A phenylalanine in a loop near the start of the chain is the most conspicuous feature of this site on 3-hydroxyacyl-ACP dehydratase from Flavobacteriales: a broad aromatic side chain beside a helix that offers mostly small, greasy ones. The enzyme family is best known for removing water during fatty acid synthesis. The sequence used may be one domain of the protein.

Target: MKNSRSFYQSRGITKTESGIEAELLFDAGHDLYRGHFPNNPITPGVCLIQSLNDLIEGEYQGKQIAEIRKCKFTAIHNPNEVPVVTAKLKVVELEYGIRVSGDVSDSNQTFLKYQATFK

That phenylalanine is F7. The helix carries V46, C47, I49 and Q50, with N53 further along. Next to it lie strand residues I65, I68, C71 and F73, and P44 occupies a loop. Charge is sparse, with D31 on another helix and E67 on a strand. Every structure and every outcome here was computed, not measured, so experiments might tell a different story.

The binder was a nanobody, numbered sequentially along the chain shown.

Starting template: QVQLVESGGGLVQAGGSLRLSCAASGRLFGLATMGWFRQAPGKERESVAAIISVVRSTHYADSVKGRFTISRDNSKNTVYLQMNSLKPEDTAVYYCAAGLGLNWDDEGEYQYWGQGTQVTVSS

Computed backbone of the complex, before any changes:
């Protein structure tokens, strides 16, 4: 698996008529966690958001993130405790792009609620 | 392991322009929130402008809106601050900063800082 981010990998990407579902595997050993935070690894919000932007842009060729309409972090993501999360994204086509909504979660809790527009 | 190096400061007359550059190193440049801060003698450091990459937004302090423009060139790992219509009150040391937060004007959300570059605006 390859991406320029190196802090996560995606797998099991399923694209349906209504959207995308994928697992996101976060690397707790990644250097970013040493600074965020010492002895208390917390996935930065920008990293969670970017993993979803990457997923959409990878599956909808020619679309690029245009606007984040909602970004609500509802639980702290510790990659040691929860190394794998599920992204569940509904995608609606618009005249000028796509609208995406959904969450990042595991079986116990939601970490991020997300709404964005891509064009 | 991010290094930030500012350049482009100097002396300019009121009404003039300067462009500050911030060359960044490190693999997280395109992900980081990049900000400009400034500190005038005897004053607290204050936010000036920022780019939040993951949401493609730019932000400005009210005192510089319409006069300053922040931009980035990912191919050169560089962030710019174009400063137009400069006033004597813009005189300060300007710092480039980078972080992984989303609160653009909170200096505590920036983990990496440059050395600063002096901007002096004469009347």
């Amino acid at each position: 698996m390859k991406n320029s981010r190196s802090f996560y990998q995606s797998r099991g990407i399923t694209k349906t008529e209504s959207g995308i579902e994928a697992e996101l595997l976060f690397d707790a050993g990644h250097d970013l966690y040493r600074g965020h935070f010492p002895n208390n690894p917390i996935t930065p919000g920008v990293c969670l958001i970017q993993s979803l932007n990457d997923l959409i842009e990878g599956e909808y060729q020619g679309k690029q993130i245009a606007e984040i309409r909602k970004c609500k972090f509802t639980a702290i993501h510790n990659p040691n405790e929860v190394p794998v999360v599920t992204a569940k994204l509904k995608v609606v086509e618009l005249e000028y792009g796509i609208r995406v909504s959904g969450d990042v979660s595991d079986s116990n809790q939601t970490f991020l609620k997300y709404q964005a527009t891509f064009k | 392991q991010v290094q930030l190096v500012e350049s482009g400061g100097g002396l300019v007359q009121a009404g003039g322009s300067l462009r500050l550059s911030c060359a960044a190193s490190g693999r997280l440049f395109g992900l980081a929130t990049m900000g400009w801060f400034r500190q005038a003698p005897g004053k607290e450091r204050e936010s000036v402008a920022a780019i939040i990459s993951v949401v493609r937004s730019t932000h400005y302090a009210d005192s510089v809106k319409g006069r300053f423009t922040i931009s980035r060139d990912n191919s050169k790992n560089t962030v710019y601050l174009q400063m137009n219509s400069l006033k004597p009150e813009d005189t300060a040391v300007y710092y480039c900063a980078a972080g992984l937060g989303l609160n653009w004007d909170d200096e505590g959300e920036y983990q990496y800082w440059g050395q600063g570059t002096q901007v002096t605006v004469s009347s």

In its model, binder L28 and L31 (CDR1) rested against target L32 and against F7 and Q50, respectively. From CDR2, V54 covered V46, I49 and Q50 while its backbone hydrogen-bonded to N53; V55 met I68, and R56 lay along I65. From CDR3, L100 touched P44 and V46, and L102 touched V46.

The R27L/L28W variant, with both changes in CDR1, was neither favored nor disfavored by the calculation, and the template stayed as it was. Binder R27 had no lasting target contact, and neither did L27. At position 28, tryptophan kept leucine's contact with target L32. Both side chains are hydrophobic, which probably made the exchange tolerable.

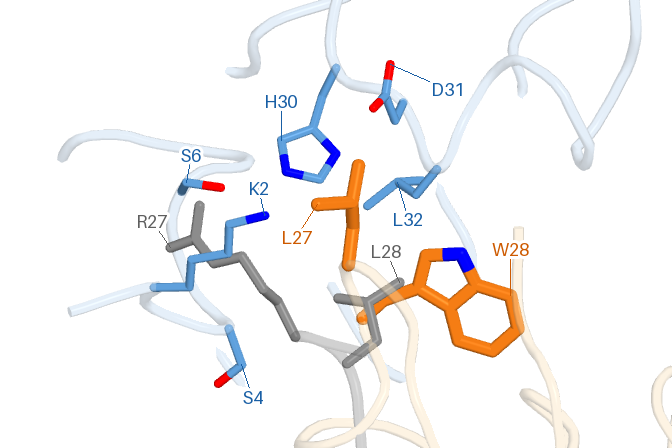
Close-up of L28W and R27L, old side chains gray and new ones orange, with target residues K2, S4, S6, H30, D31 and L32 in blue. In every panel, a dashed line is a polar contact in that particular model; a bond that most other predictions lack is treated as absent in the text.

Next came R56G in CDR2, a change disfavored by the calculation, so the template was kept. R56 had lain against target I65. The variant's pose was too uncertain for its contacts to be read, but glycine has no side chain to put there, which may account for the loss.

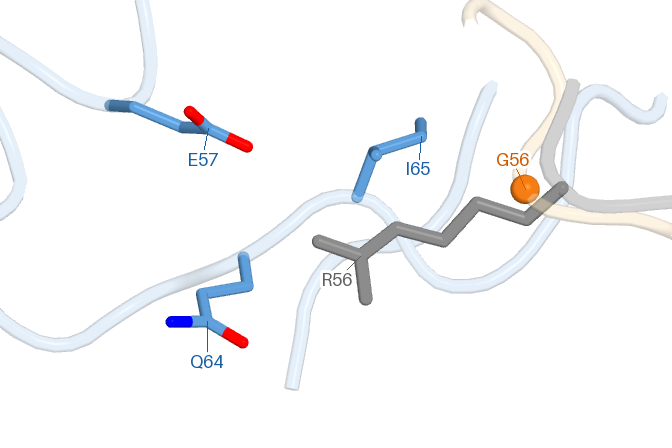
Close-up of R56G, with target residues E57, Q64 and I65.

R56G/Q111A paired that same glycine with a CDR3 change, and it too was disfavored by the calculation; the template did not move. Q111 had no steady target contact to lose. Since R56G had already been disfavored alone, the pair said little about Q111A, and again no dependable pose was available.

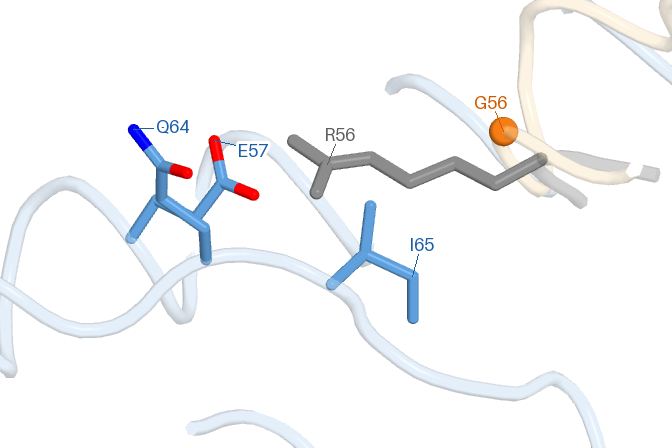
Close-up of R56G, here from the paired variant, with target residues E57, Q64 and I65.

The F29L/G101N variant joined a CDR1 change to one in CDR3. It was favored by the calculation and became the new template. The contacts offered only a partial account. Position 29 had no steady target contact before or after, and position 101 only grazed V46 in both models. Elsewhere, the side chain of binder Q111 gained a hydrogen bond to the backbone of target G35, which may have helped. The two changes were not separated, so neither can claim the gain.

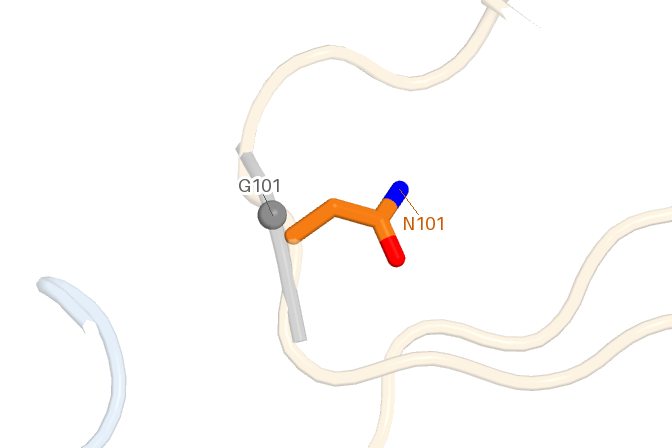
Close-up of G101N, where no target residue is close enough to be drawn.

L31M/L102F, one change in CDR1 and one in CDR3, was disfavored by the calculation and was not carried forward. In the template, L31 met F7 and Q50; M31 kept both and added S4 and C47. L102 met V46, I49 and F73; F102 kept all three and added C71. The Q111 bond to G35 disappeared. More neighbors had not meant a better prediction, and the contacts do not show which change did the harm.

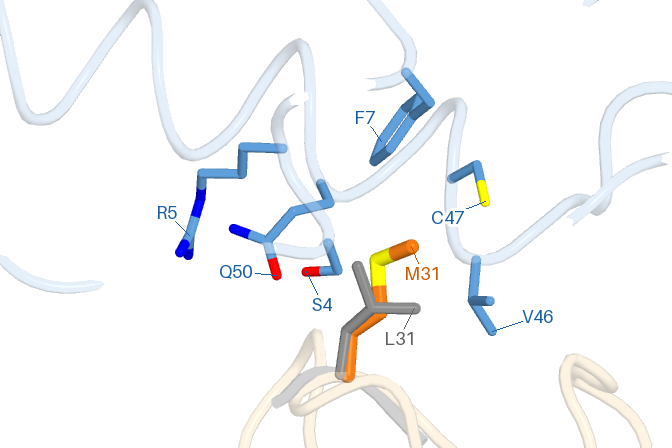
Close-up of L31M, with target residues S4, R5, F7, V46, C47 and Q50.

With L102V, CDR3 lost a single carbon from one side chain, and the variant was strongly disfavored by the calculation. The template was retained. L102 had reached V46, I49 and F73 on the target, whereas the valine model was too unsure to yield contacts. Valine is also hydrophobic, so its smaller size is the likelier problem: it may have left part of this greasy area unfilled.

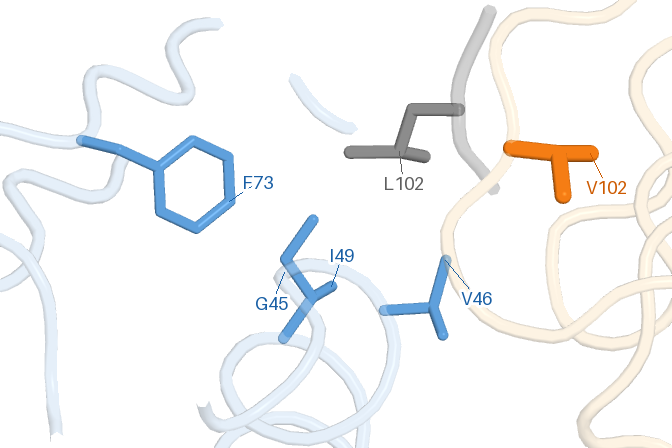
Close-up of L102V, laid onto the earlier design's pose, with target residues G45, V46, I49 and F73.

The same shortening two residues earlier, L100V, was disfavored by the calculation, though less severely, and the template stood. Both L100 and V100 rested against P44 and V46, so the list of neighbors does not explain the drop. Valine's smaller hydrophobic surface may have covered them less well. The Q111 bond to G35 was lost as well.

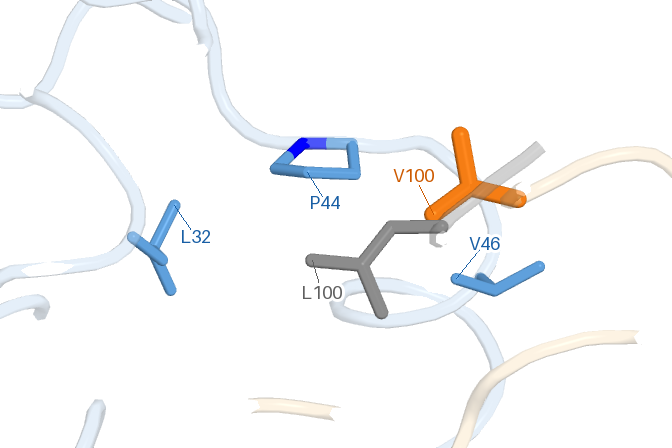
Close-up of L100V, with target residues L32, P44 and V46.

For V55T in CDR2, the calculation registered no real preference either way, and the template was left alone. V55 had been against target I68, and T55 remained there. Threonine is close to valine in size, which probably let it hold the same place despite its hydroxyl group.

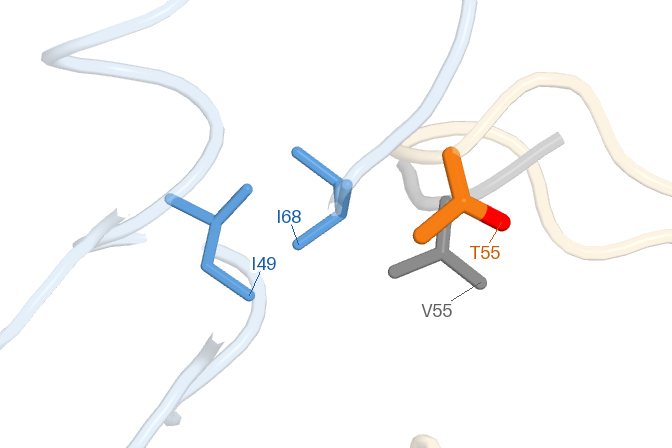
Close-up of V55T, with target residues I49 and I68.

L31H/N101S altered CDR1 and CDR3 together and was strongly disfavored by the calculation; the template was unchanged. L31 had touched F7 and Q50, while N101 had merely skimmed V46. No reliable pose emerged for the variant. Histidine is more polar than leucine and may suit the neighborhood of F7 poorly, but the serine was never tested apart from it.

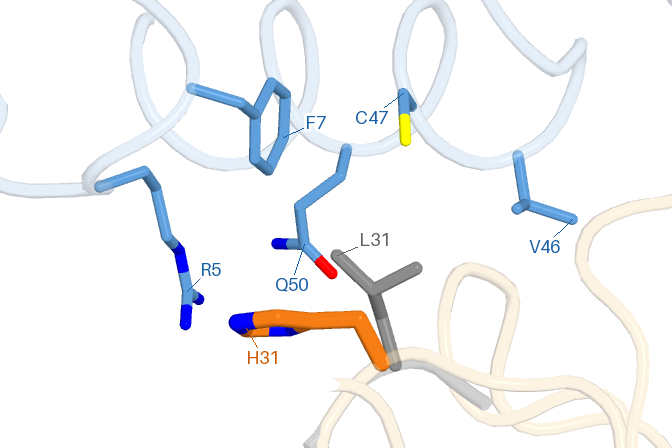
Close-up of L31H, with target residues R5, F7, V46, C47 and Q50.

In L29I/L102R, CDR1 received an isoleucine and CDR3 an arginine. The variant was strongly disfavored by the calculation, leaving the template in place. L29 had no steady contact, but L102 was set against V46, I49 and F73. The new contacts could not be read with confidence. A positive charge among those hydrophobic side chains is a plausible cause, though the pairing prevents certainty.

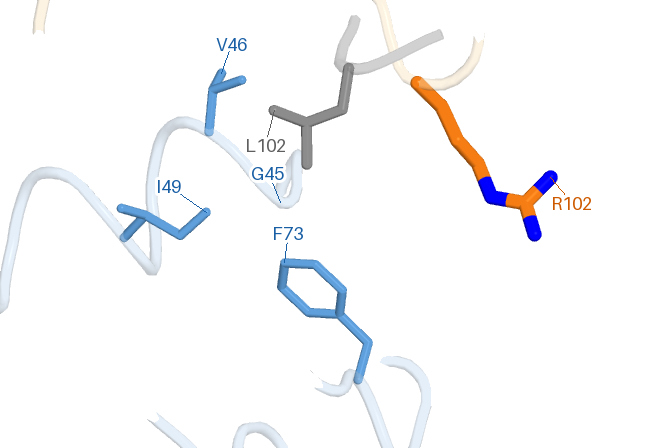
Close-up of L102R, laid onto the earlier design's pose, with target residues G45, V46, I49 and F73.

V54L/L102R kept the arginine but coupled it to a CDR2 change, and was likewise strongly disfavored by the calculation. The template remained. V54 had covered V46, I49 and Q50, with its backbone hydrogen-bonded to N53. No trustworthy contacts were modelled for either new residue. The charge at position 102 again offered a likely reason, leaving the effect of V54L unknown.

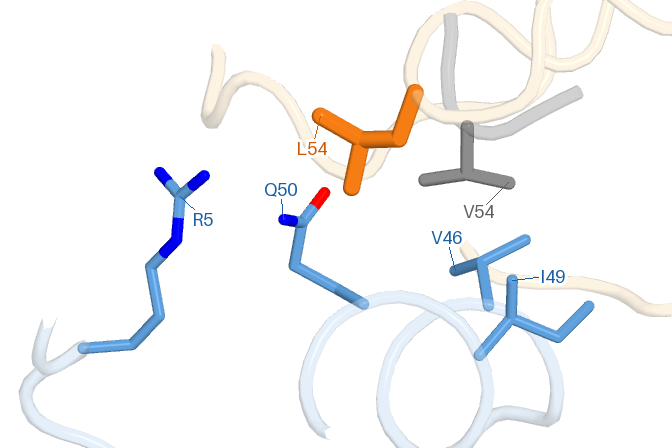
Close-up of V54L, with target residues R5, V46, I49 and Q50.

With L100T/L102R, two CDR3 leucines gave way to polar or charged residues, and the variant was strongly disfavored by the calculation. Nothing was carried forward. The leucines had covered P44 and V46 from position 100, and V46, I49 and F73 from position 102. The variant's pose was again unreliable. Both changes made a hydrophobic area more polar, a probable source of trouble, but their shares cannot be divided.

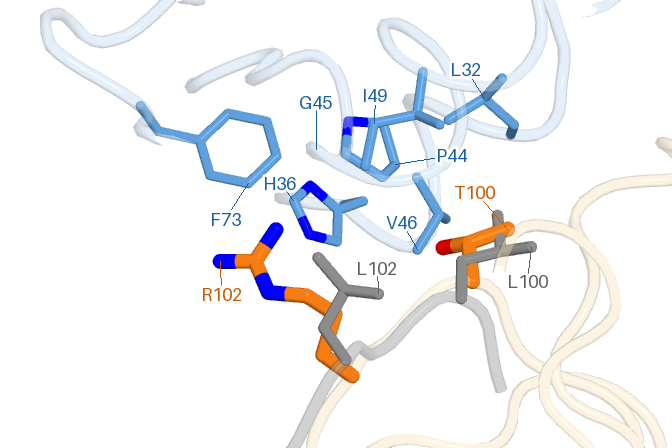
Close-up of L102R and L100T, with target residues L32, H36, P44, G45, V46, I49 and F73.

V54F, a single CDR2 change, was strongly disfavored by the calculation, and the template persisted. V54 had fitted against V46, I49 and Q50 while its backbone bonded to N53. The phenylalanine model gave no dependable contacts. Phenylalanine is hydrophobic too, so bulk is the likelier difficulty: the ring may need more room than valine's place allows.

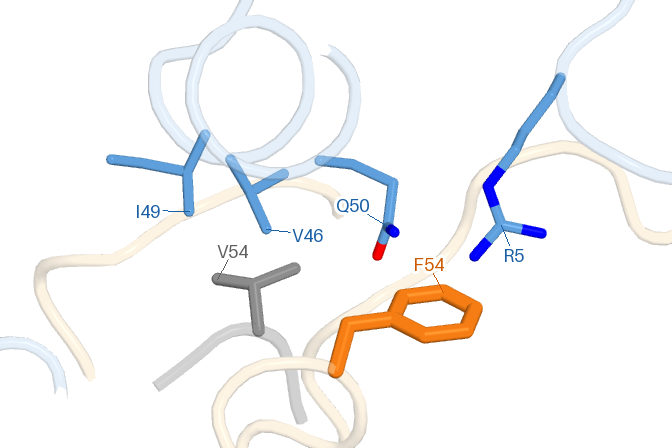
Close-up of V54F, with target residues R5, V46, I49 and Q50.

R56K/L102I combined a CDR2 change with one in CDR3. It was favored by the calculation and became the new template. R56 had touched I65 and hydrogen-bonded to its backbone; K56 had no steady contact. L102 had met V46, I49 and F73, whereas I102 met I49 and C71. Around them, V55 gained E67, and the backbone of L100 gained hydrogen bonds with the backbones of G45 and V46. V54 lost Q50, and Q111 lost its bond to G35. The new backbone bonds may have outweighed the losses, but neither change was isolated.

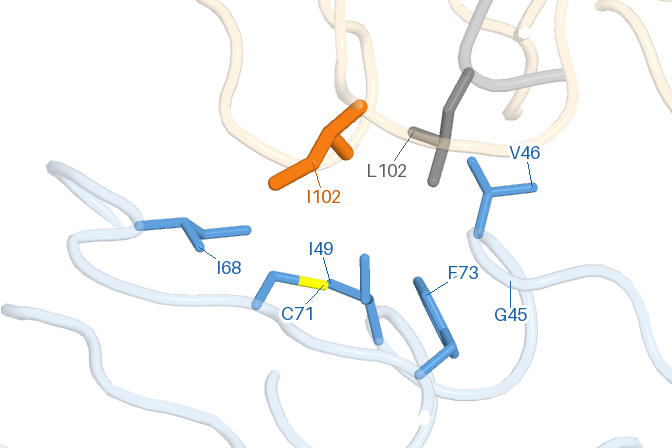
Close-up of L102I, with target residues G45, V46, I49, I68, C71 and F73.

N101K, a lone change in CDR3, was favored by the calculation, and the template took it up. N101 had only brushed V46 and F73; K101 settled firmly against F73. Lysine's longer side chain, much of it hydrocarbon, probably gave the aromatic ring more to rest against.

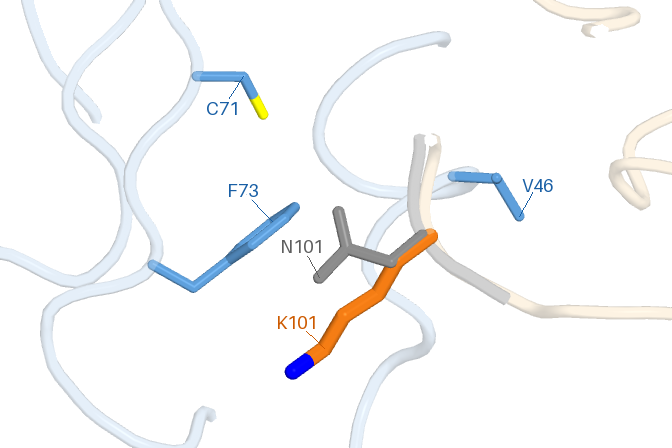
Close-up of N101K, with target residues V46, C71 and F73.

R27K/L28M, both in CDR1, was disfavored by the calculation, and the template was kept. By now R27 lay against D31, and L28 against L32 and C47. K27 had no steady contact, and M28 kept only L32. Lysine carries the same positive charge as arginine, so charge alone does not explain the result. The lost contacts with D31 and C47 may, but the two changes cannot be told apart.

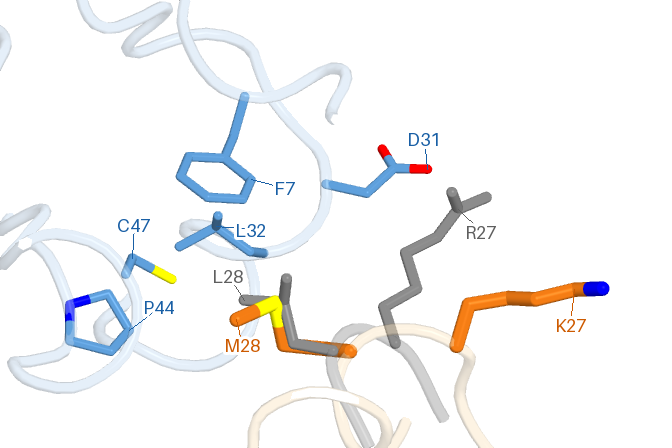
Close-up of L28M and R27K, with target residues F7, D31, L32, P44 and C47.

The overall best was therefore the template carrying F29L, R56K, G101K and L102I relative to the start, and it was strongly favored over the start by the calculation.

Final design: QVQLVESGGGLVQAGGSLRLSCAASGRLLGLATMGWFRQAPGKERESVAAIISVVKSTHYADSVKGRFTISRDNSKNTVYLQMNSLKPEDTAVYYCAAGLKINWDDEGEYQYWGQGTQVTVSS

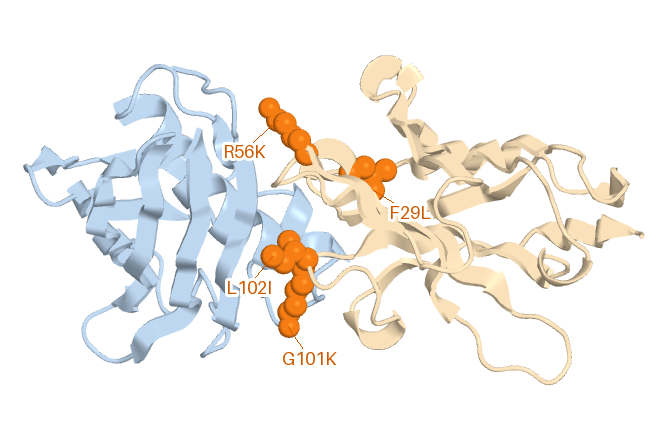
The whole final complex, target pale blue and binder pale orange, with side chains that differ from the start as orange spheres.

For this target, the predictions favored a hydrophobic core with carefully sized side chains. Position 102 mattered most clearly: it faced I49, I68 and C71 in the final model, and leucine or isoleucine served where valine fell short. Arginine there failed in every pairing, though it was never tried alone. Position 54 favored compact valine over phenylalanine beside V46, I49 and Q50; leucine remained unresolved. Position 100 favored leucine near H36 and P44, with its backbone bonded to G45 and V46.

At position 31, leucine suited F7, V46, C47 and Q50, though its replacements were tested only in company. Position 55 accepted valine or threonine near I68. Position 101 favored lysine against F73. In CDR1, R27 and L28 were worth keeping near D31, L32 and C47, although tryptophan at 28 was tolerated alongside R27L. Position 56 disfavored glycine, yet lysine was accepted together with L102I, so contact with I65 did not seem essential. What the predictions warned against was charge or lost volume at position 102, excess bulk at 54, and the assumption that more contacts always mean a better binder.